A binder for this site on a Type VI secretion protein from Pseudomonadota faces a mixed chemical problem. The surface is built largely from beta strands, whose exposed backbone needs hydrogen-bond partners, while its side chains place acidic groups right beside hydrophobic ones.

Target sequence: MRNGYLAGLFCCLALGLGGCSSLGFGPSVKLQAATLDVVSMANDDTPLAVDFVAVKDPELHKLLLGLPAAKWFEQREQLQRDYPEGIKVWGLELVPGQHLETEDVPIRGESAAGLLVYASYAGPGMHRLSLDTRKKVWLRFESKNMRLMEP

Starting nanobody: DVQLVESGGGLVQAGGSLRVSCAASGRGFDSYNFGWFRQAPGKEREFVAAISNKGLRKYYADSVKGRFTISRDSAKNTVYLQMNSLKPEDTAVYYCAAVLGKDSRYLYLIRIYSYWGQGTQVTVSS

All structures and outcomes here are computed predictions, so experiments could tell a different story. Residues are numbered sequentially along each chain, without an antibody numbering scheme.

At the start, binder L56 and K58 in CDR2 and Y60 in the framework pair backbone to backbone with target E103, E101 and H99. Binder R57 and K65 form salt bridges with target D104 and D37. Each step mutates the best design so far, called the reference.

Problem: What happens with L56->F in CDR2 and Y108->V in CDR3?

Solution: The pair is predicted to weaken binding greatly. In the reference, binder L56 rests against target D104, and binder Y108 against target V95. The mutant cannot be placed reliably, so its contacts are unknown.

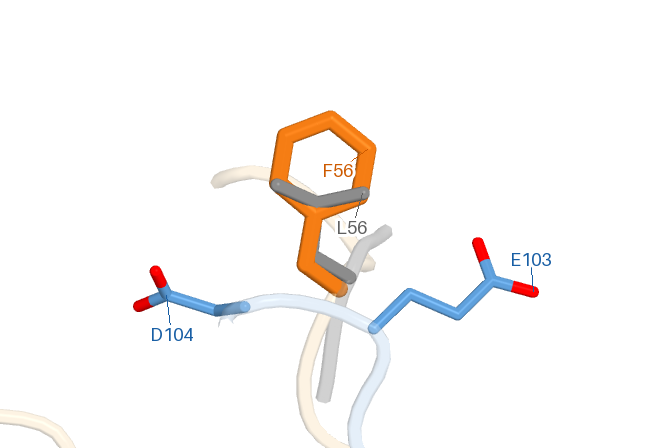
Binder L56->F beside target E103 and D104, with the old side chain gray, the new one orange and target residues blue. Here and below, any dashes link polar atoms that lie close in one sampled model; the text goes by what most predictions agree on, which may be fewer bonds.

Problem: How does Y59->R in CDR2 fare with Y106->S and Y108->F in CDR3?

Solution: This is a far poorer predicted binder, with no dependable docking geometry. Binder Y59 originally covers target L100, while binder Y106 only grazes target E93. A charge beside leucine may be costly, but the mutations cannot be judged separately.

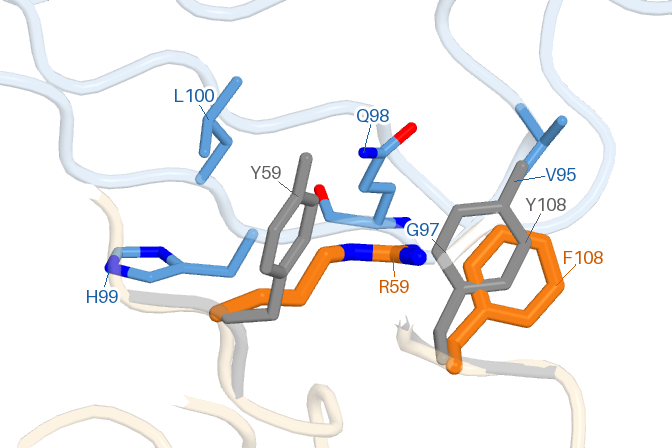
Y59->R and Y108->F overlaid on the reference pose, near target V95, Q98 and L100.

Problem: What about two polar replacements, L56->H and Y106->Q?

Solution: They are predicted to destabilize the complex severely, and no clear arrangement emerges. Binder L56 belongs to the paired strand whereas Y106 is peripheral, which makes position 56 the likelier cause.

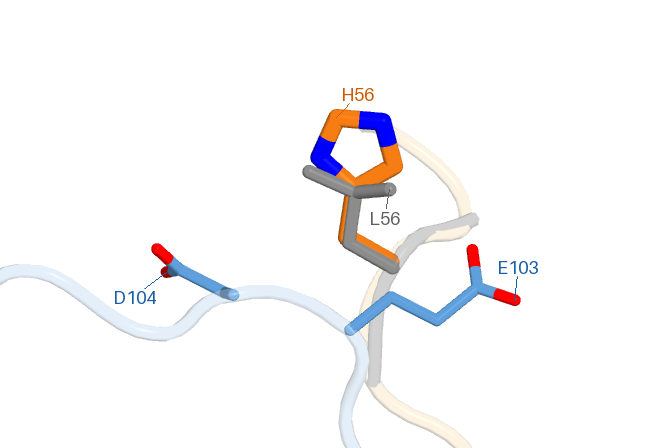
L56->H beside target E103 and D104.

Problem: What follows from making CDR2 more hydrophobic with R57->L and K58->I?

Solution: Predicted binding is much weaker, and the mutant's position is uncertain. Leucine cannot reproduce the salt bridge to target D104, and a second positive charge disappears beside target E101. Lost attraction to this acidic stretch may contribute.

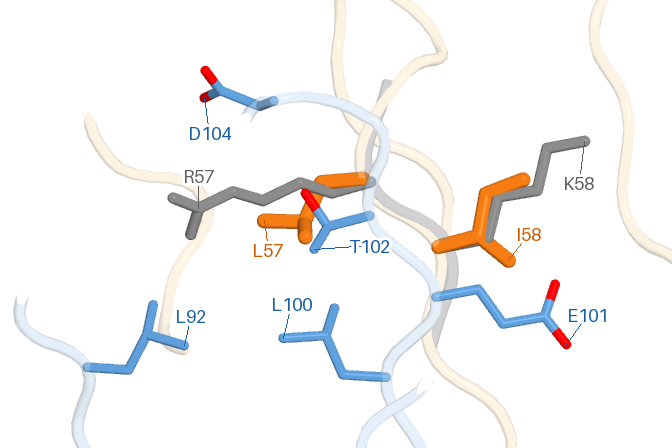
R57->L and K58->I overlaid on the reference pose, near target L100, E101 and D104.

Problem: How does L56->F behave when paired with Y108->L?

Solution: The result is a poorer predicted binder, again without a trustworthy placement. The loss is smaller than in the first step, which differs only at binder position 108. Leucine may reach target V95 more easily than valine does.

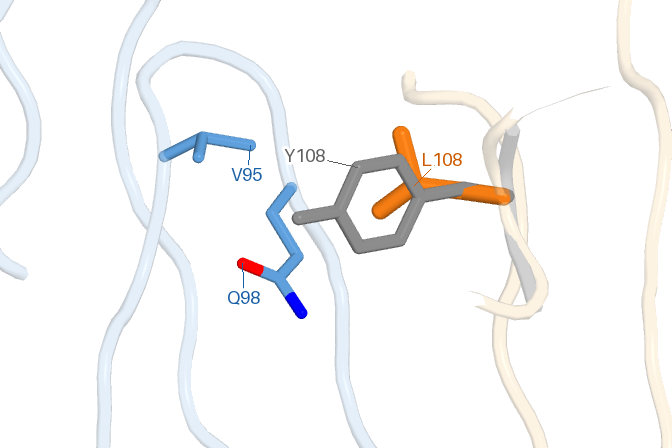
Y108->L overlaid on the reference pose, near target V95 and Q98.

Problem: What do L56->Q, K58->Y and Y108->E do together?

Solution: They are predicted to weaken binding sharply, leaving the new contacts unresolved. The strand that pairs with target E101 and E103 changes, and a carboxylate replaces the ring beside hydrophobic target V95. Either could be harmful.

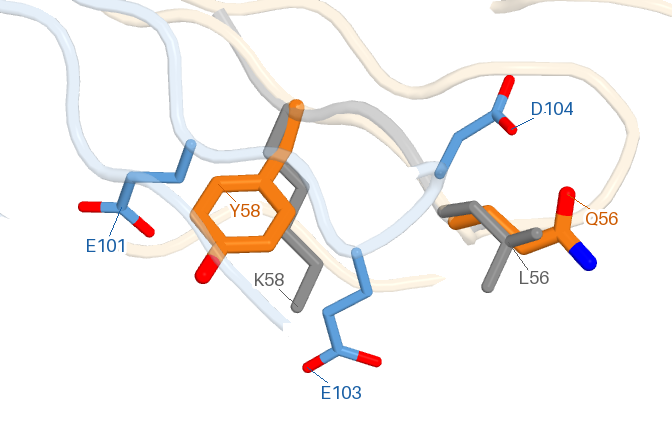
L56->Q and K58->Y overlaid on the reference pose, near target E101, E103 and D104.

Problem: Where do K58->F, Y106->N and Y108->M lead?

Solution: They give a much poorer predicted binder with no settled orientation. Methionine keeps position 108 hydrophobic, but both CDR3 rings are gone, as is the lysine beside target E101. Their individual costs are unknown.

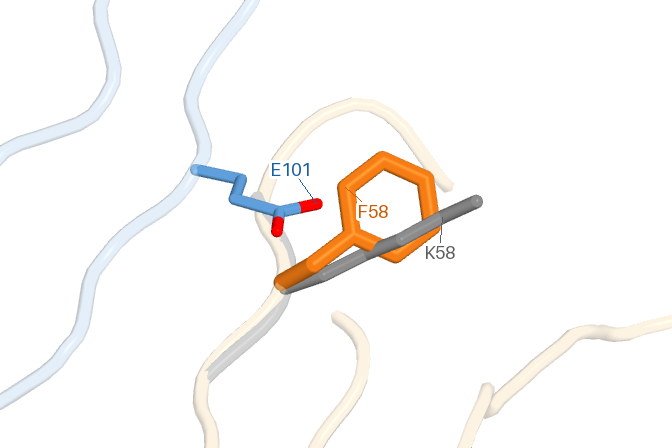
K58->F overlaid on the reference pose, beside target E101.

Problem: What if two tyrosines become histidines, Y59->H and Y106->H?

Solution: Predicted binding is about the same, and the reference stays. Binder H59 still lies against target L100, suggesting that another flat ring can serve there. Binder H106 loses the faint touch on target E93 at little apparent cost.

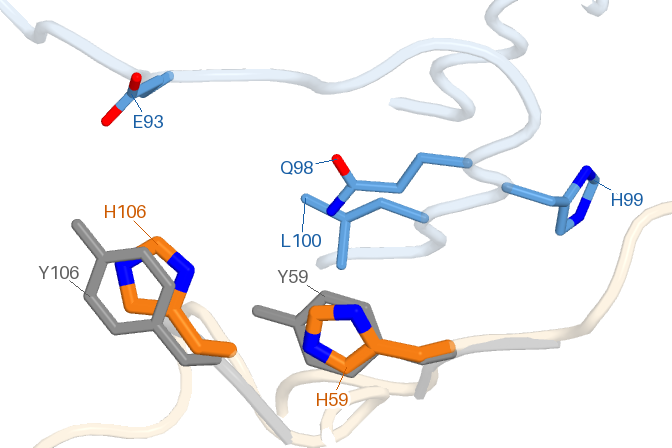
Y59->H and Y106->H with target E93, Q98, H99 and L100.

Problem: How does CDR2 respond to L56->Y and R57->I?

Solution: These mutations are predicted to destabilize the complex greatly, and no reliable structure results. Isoleucine cannot form the salt bridge to target D104, and tyrosine may crowd the backbone pairing with target E103.

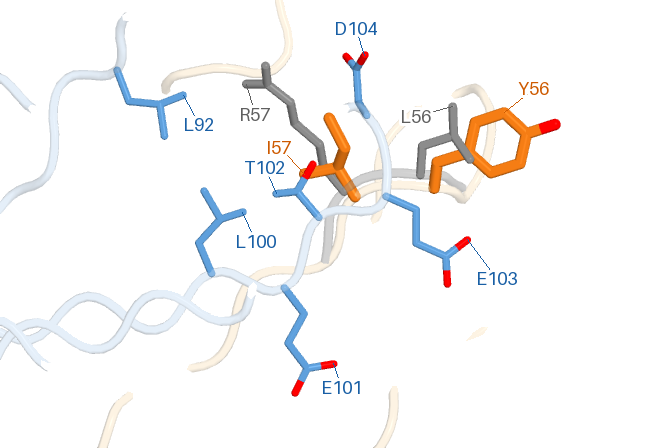
L56->Y and R57->I overlaid on the reference pose, near target L100, E103 and D104.

Problem: What comes of R57->H, Y106->F and Y108->D?

Solution: Binding is predicted to be far weaker, with the interface undefined. The arginine facing target D104 is gone, and aspartate replaces the ring on target V95, where burying a charge would probably be expensive.

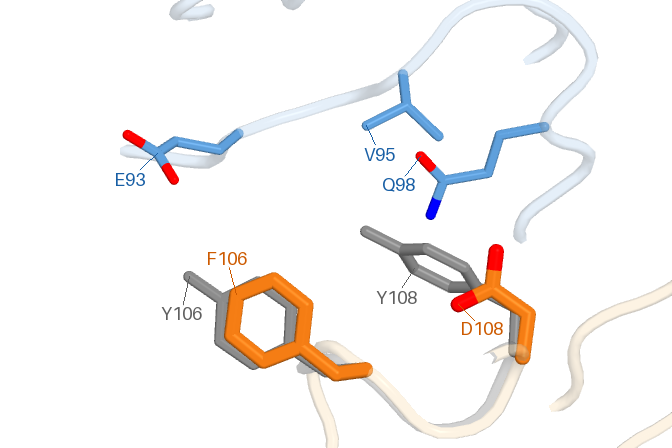
Y106->F and Y108->D overlaid on the reference pose, near target E93, V95 and Q98.

Problem: What is the effect of S104->N and I110->Q, both in CDR3?

Solution: The pair is predicted to strengthen binding, and this design becomes the reference. Neither position touches the target consistently, before or after. Elsewhere, binder L56 gains a backbone hydrogen bond to target T102, binder R57 settles against target L100, and binder D62 pairs its backbone with target G97. The effect may be indirect, since the mutated residues' own contacts do not explain it.

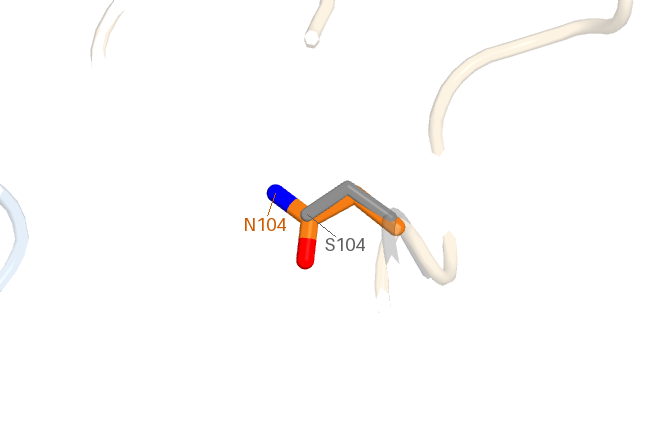
S104->N, with no target residue near enough to draw.

Problem: On this reference, what do L56->Q, Y59->I and Y108->I produce?

Solution: They produce a poorer predicted binder that docks differently. Binder Q56 loses leucine's hold on target T102, E103 and D104. Binder I59 leaves target Q98 and L100 and merely brushes Q78, D82 and Y83. Binder I108 moves from target V95 and Q98 to Q78 and L79, with a backbone hydrogen bond to Q75. Together, the original side chains appear to favor the strand site.

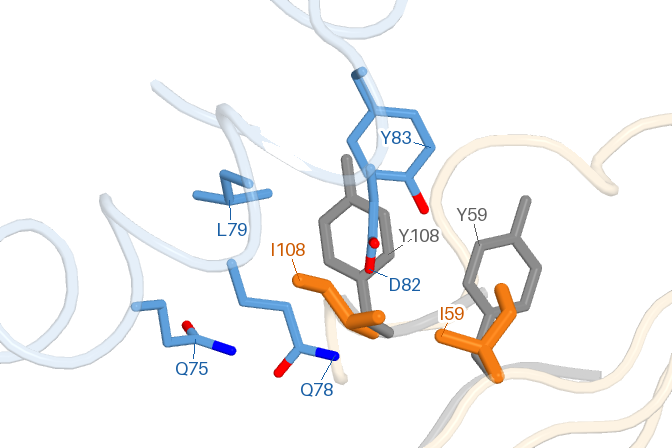
Y108->I and Y59->I near target Q75, Q78, L79, D82 and Y83, with the reference binder laid onto the mutant's pose.

Problem: What about L56->S, R57->E and Y106->F?

Solution: The set is predicted to weaken binding substantially, and its placement is unclear. Serine offers target E103 and D104 less surface than leucine, while glutamate, replacing the arginine over target L100, may be repelled by nearby acids. The change beside target E93 is chemically milder.

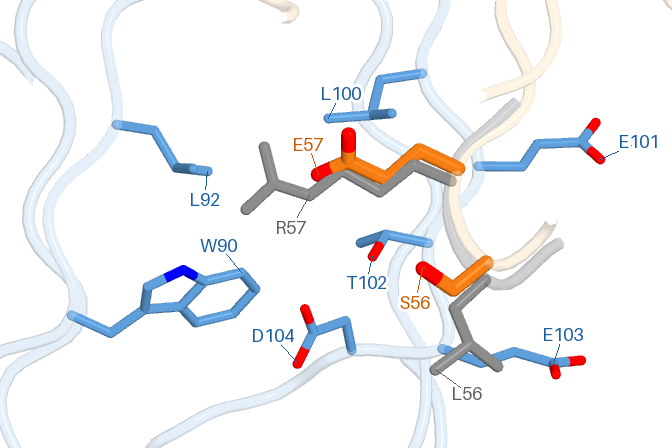
L56->S and R57->E with target L100, E101, E103 and D104.

Problem: How do S31->R in CDR1, R57->M in CDR2 and R111->E in CDR3 fare?

Solution: They are predicted to stabilize the complex greatly, and all three enter the reference. Where arginine lay against target L100, binder M57 spans L100, T102 and D104, plausibly because its flexible, unbranched chain molds to that surface. Binder N104 gains a hydrogen bond to target D104, binder Y106 closes onto target E93, and binder Y108 hydrogen-bonds to the E93 backbone, although binder L56 loses its bond to target T102. Positions 31 and 111 make no lasting contact before or after, but may still share the credit.

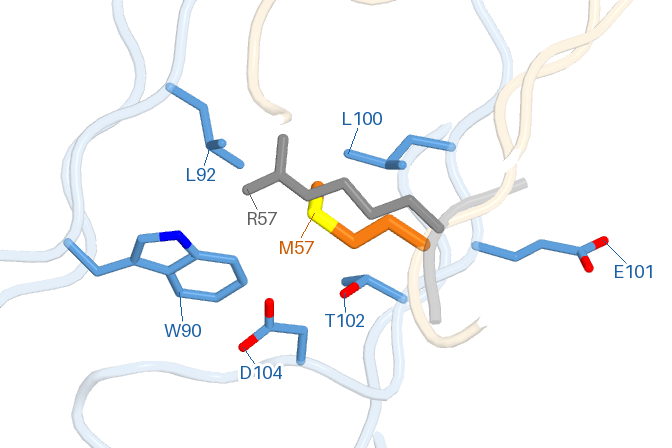
R57->M with target W90, L92, L100, T102 and D104.

Problem: What happens when CDR3 now takes Y106->S and Y108->I?

Solution: Predicted binding is essentially unchanged, so the reference is kept. Binder S106 trades contact with target E93 for contact with V95 and a hydrogen bond to Q98. Binder I108 still covers target V95 and Q98 but lacks tyrosine's hydrogen bond. Binder N104 switches from target D104 to the E93 backbone, binder L109 reaches target V95, and binder D62 releases target G97. Gains and losses seem to cancel.

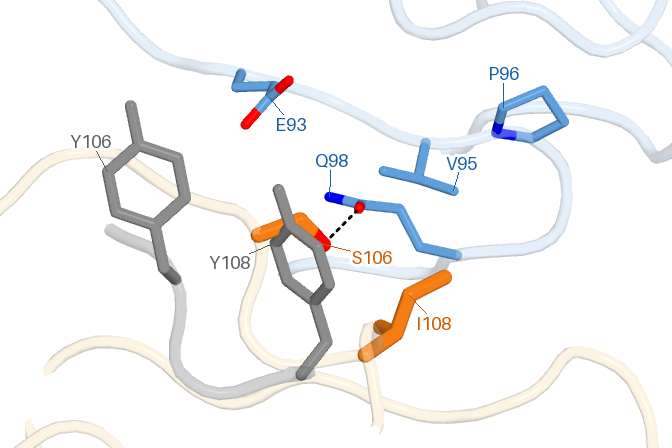
Y108->I and Y106->S with target E93, V95, P96 and Q98.

Problem: What results from M57->L and Y108->S?

Solution: This is a far poorer predicted binder, which cannot be positioned with confidence. Branched leucine may fit target L100, T102 and D104 less well than methionine, and serine is probably too small to cover target V95 and Q98. Neither effect is isolated.

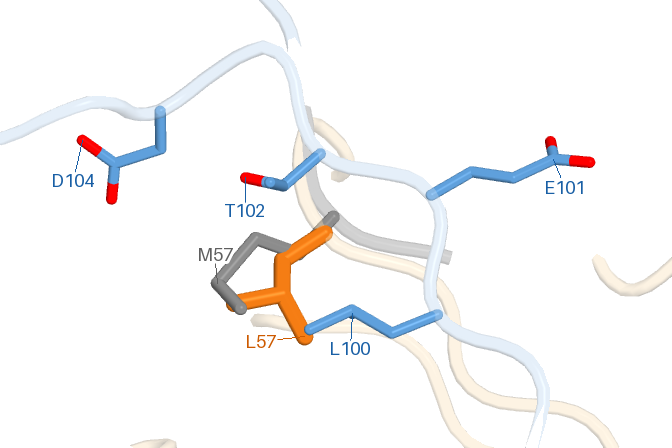
M57->L with target L100, E101, T102 and D104.

The best design overall carries S31->R, R57->M, S104->N, I110->Q and R111->E. It is a far better predicted binder than the start, with moderate confidence in its modelled interface.

Final nanobody: DVQLVESGGGLVQAGGSLRVSCAASGRGFDRYNFGWFRQAPGKEREFVAAISNKGLMKYYADSVKGRFTISRDSAKNTVYLQMNSLKPEDTAVYYCAAVLGKDNRYLYLQEIYSYWGQGTQVTVSS

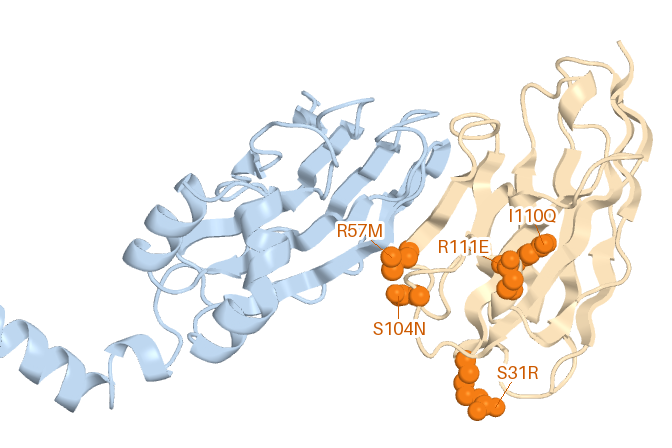
The final complex, with the target pale blue, the binder pale orange and side chains that differ from the start as orange spheres.

Against this target, the predictions favor a binder strand in which L56, K58, Y60 and D62 pair with the backbone of target E103, E101, H99 and G97, supported by a salt bridge from binder K65 to target D37. Along that strand they favor leucine at 56, flexible methionine at 57, lysine at 58 and a ring at 59 over target L100. In CDR3 they favor a hydrogen-bonding residue at 104 and a sizeable, largely nonpolar side chain at 108 over target V95, either tyrosine or, alongside S106, isoleucine. Position 106 is more permissive, and residues outside the interface also matter.

The predictions disfavor combinations that replace binder L56 or K58, put an acidic or branched aliphatic residue at 57, or make 108 small or acidic. Because these mutations always come with others, each warning is a trend rather than a proven single-residue effect.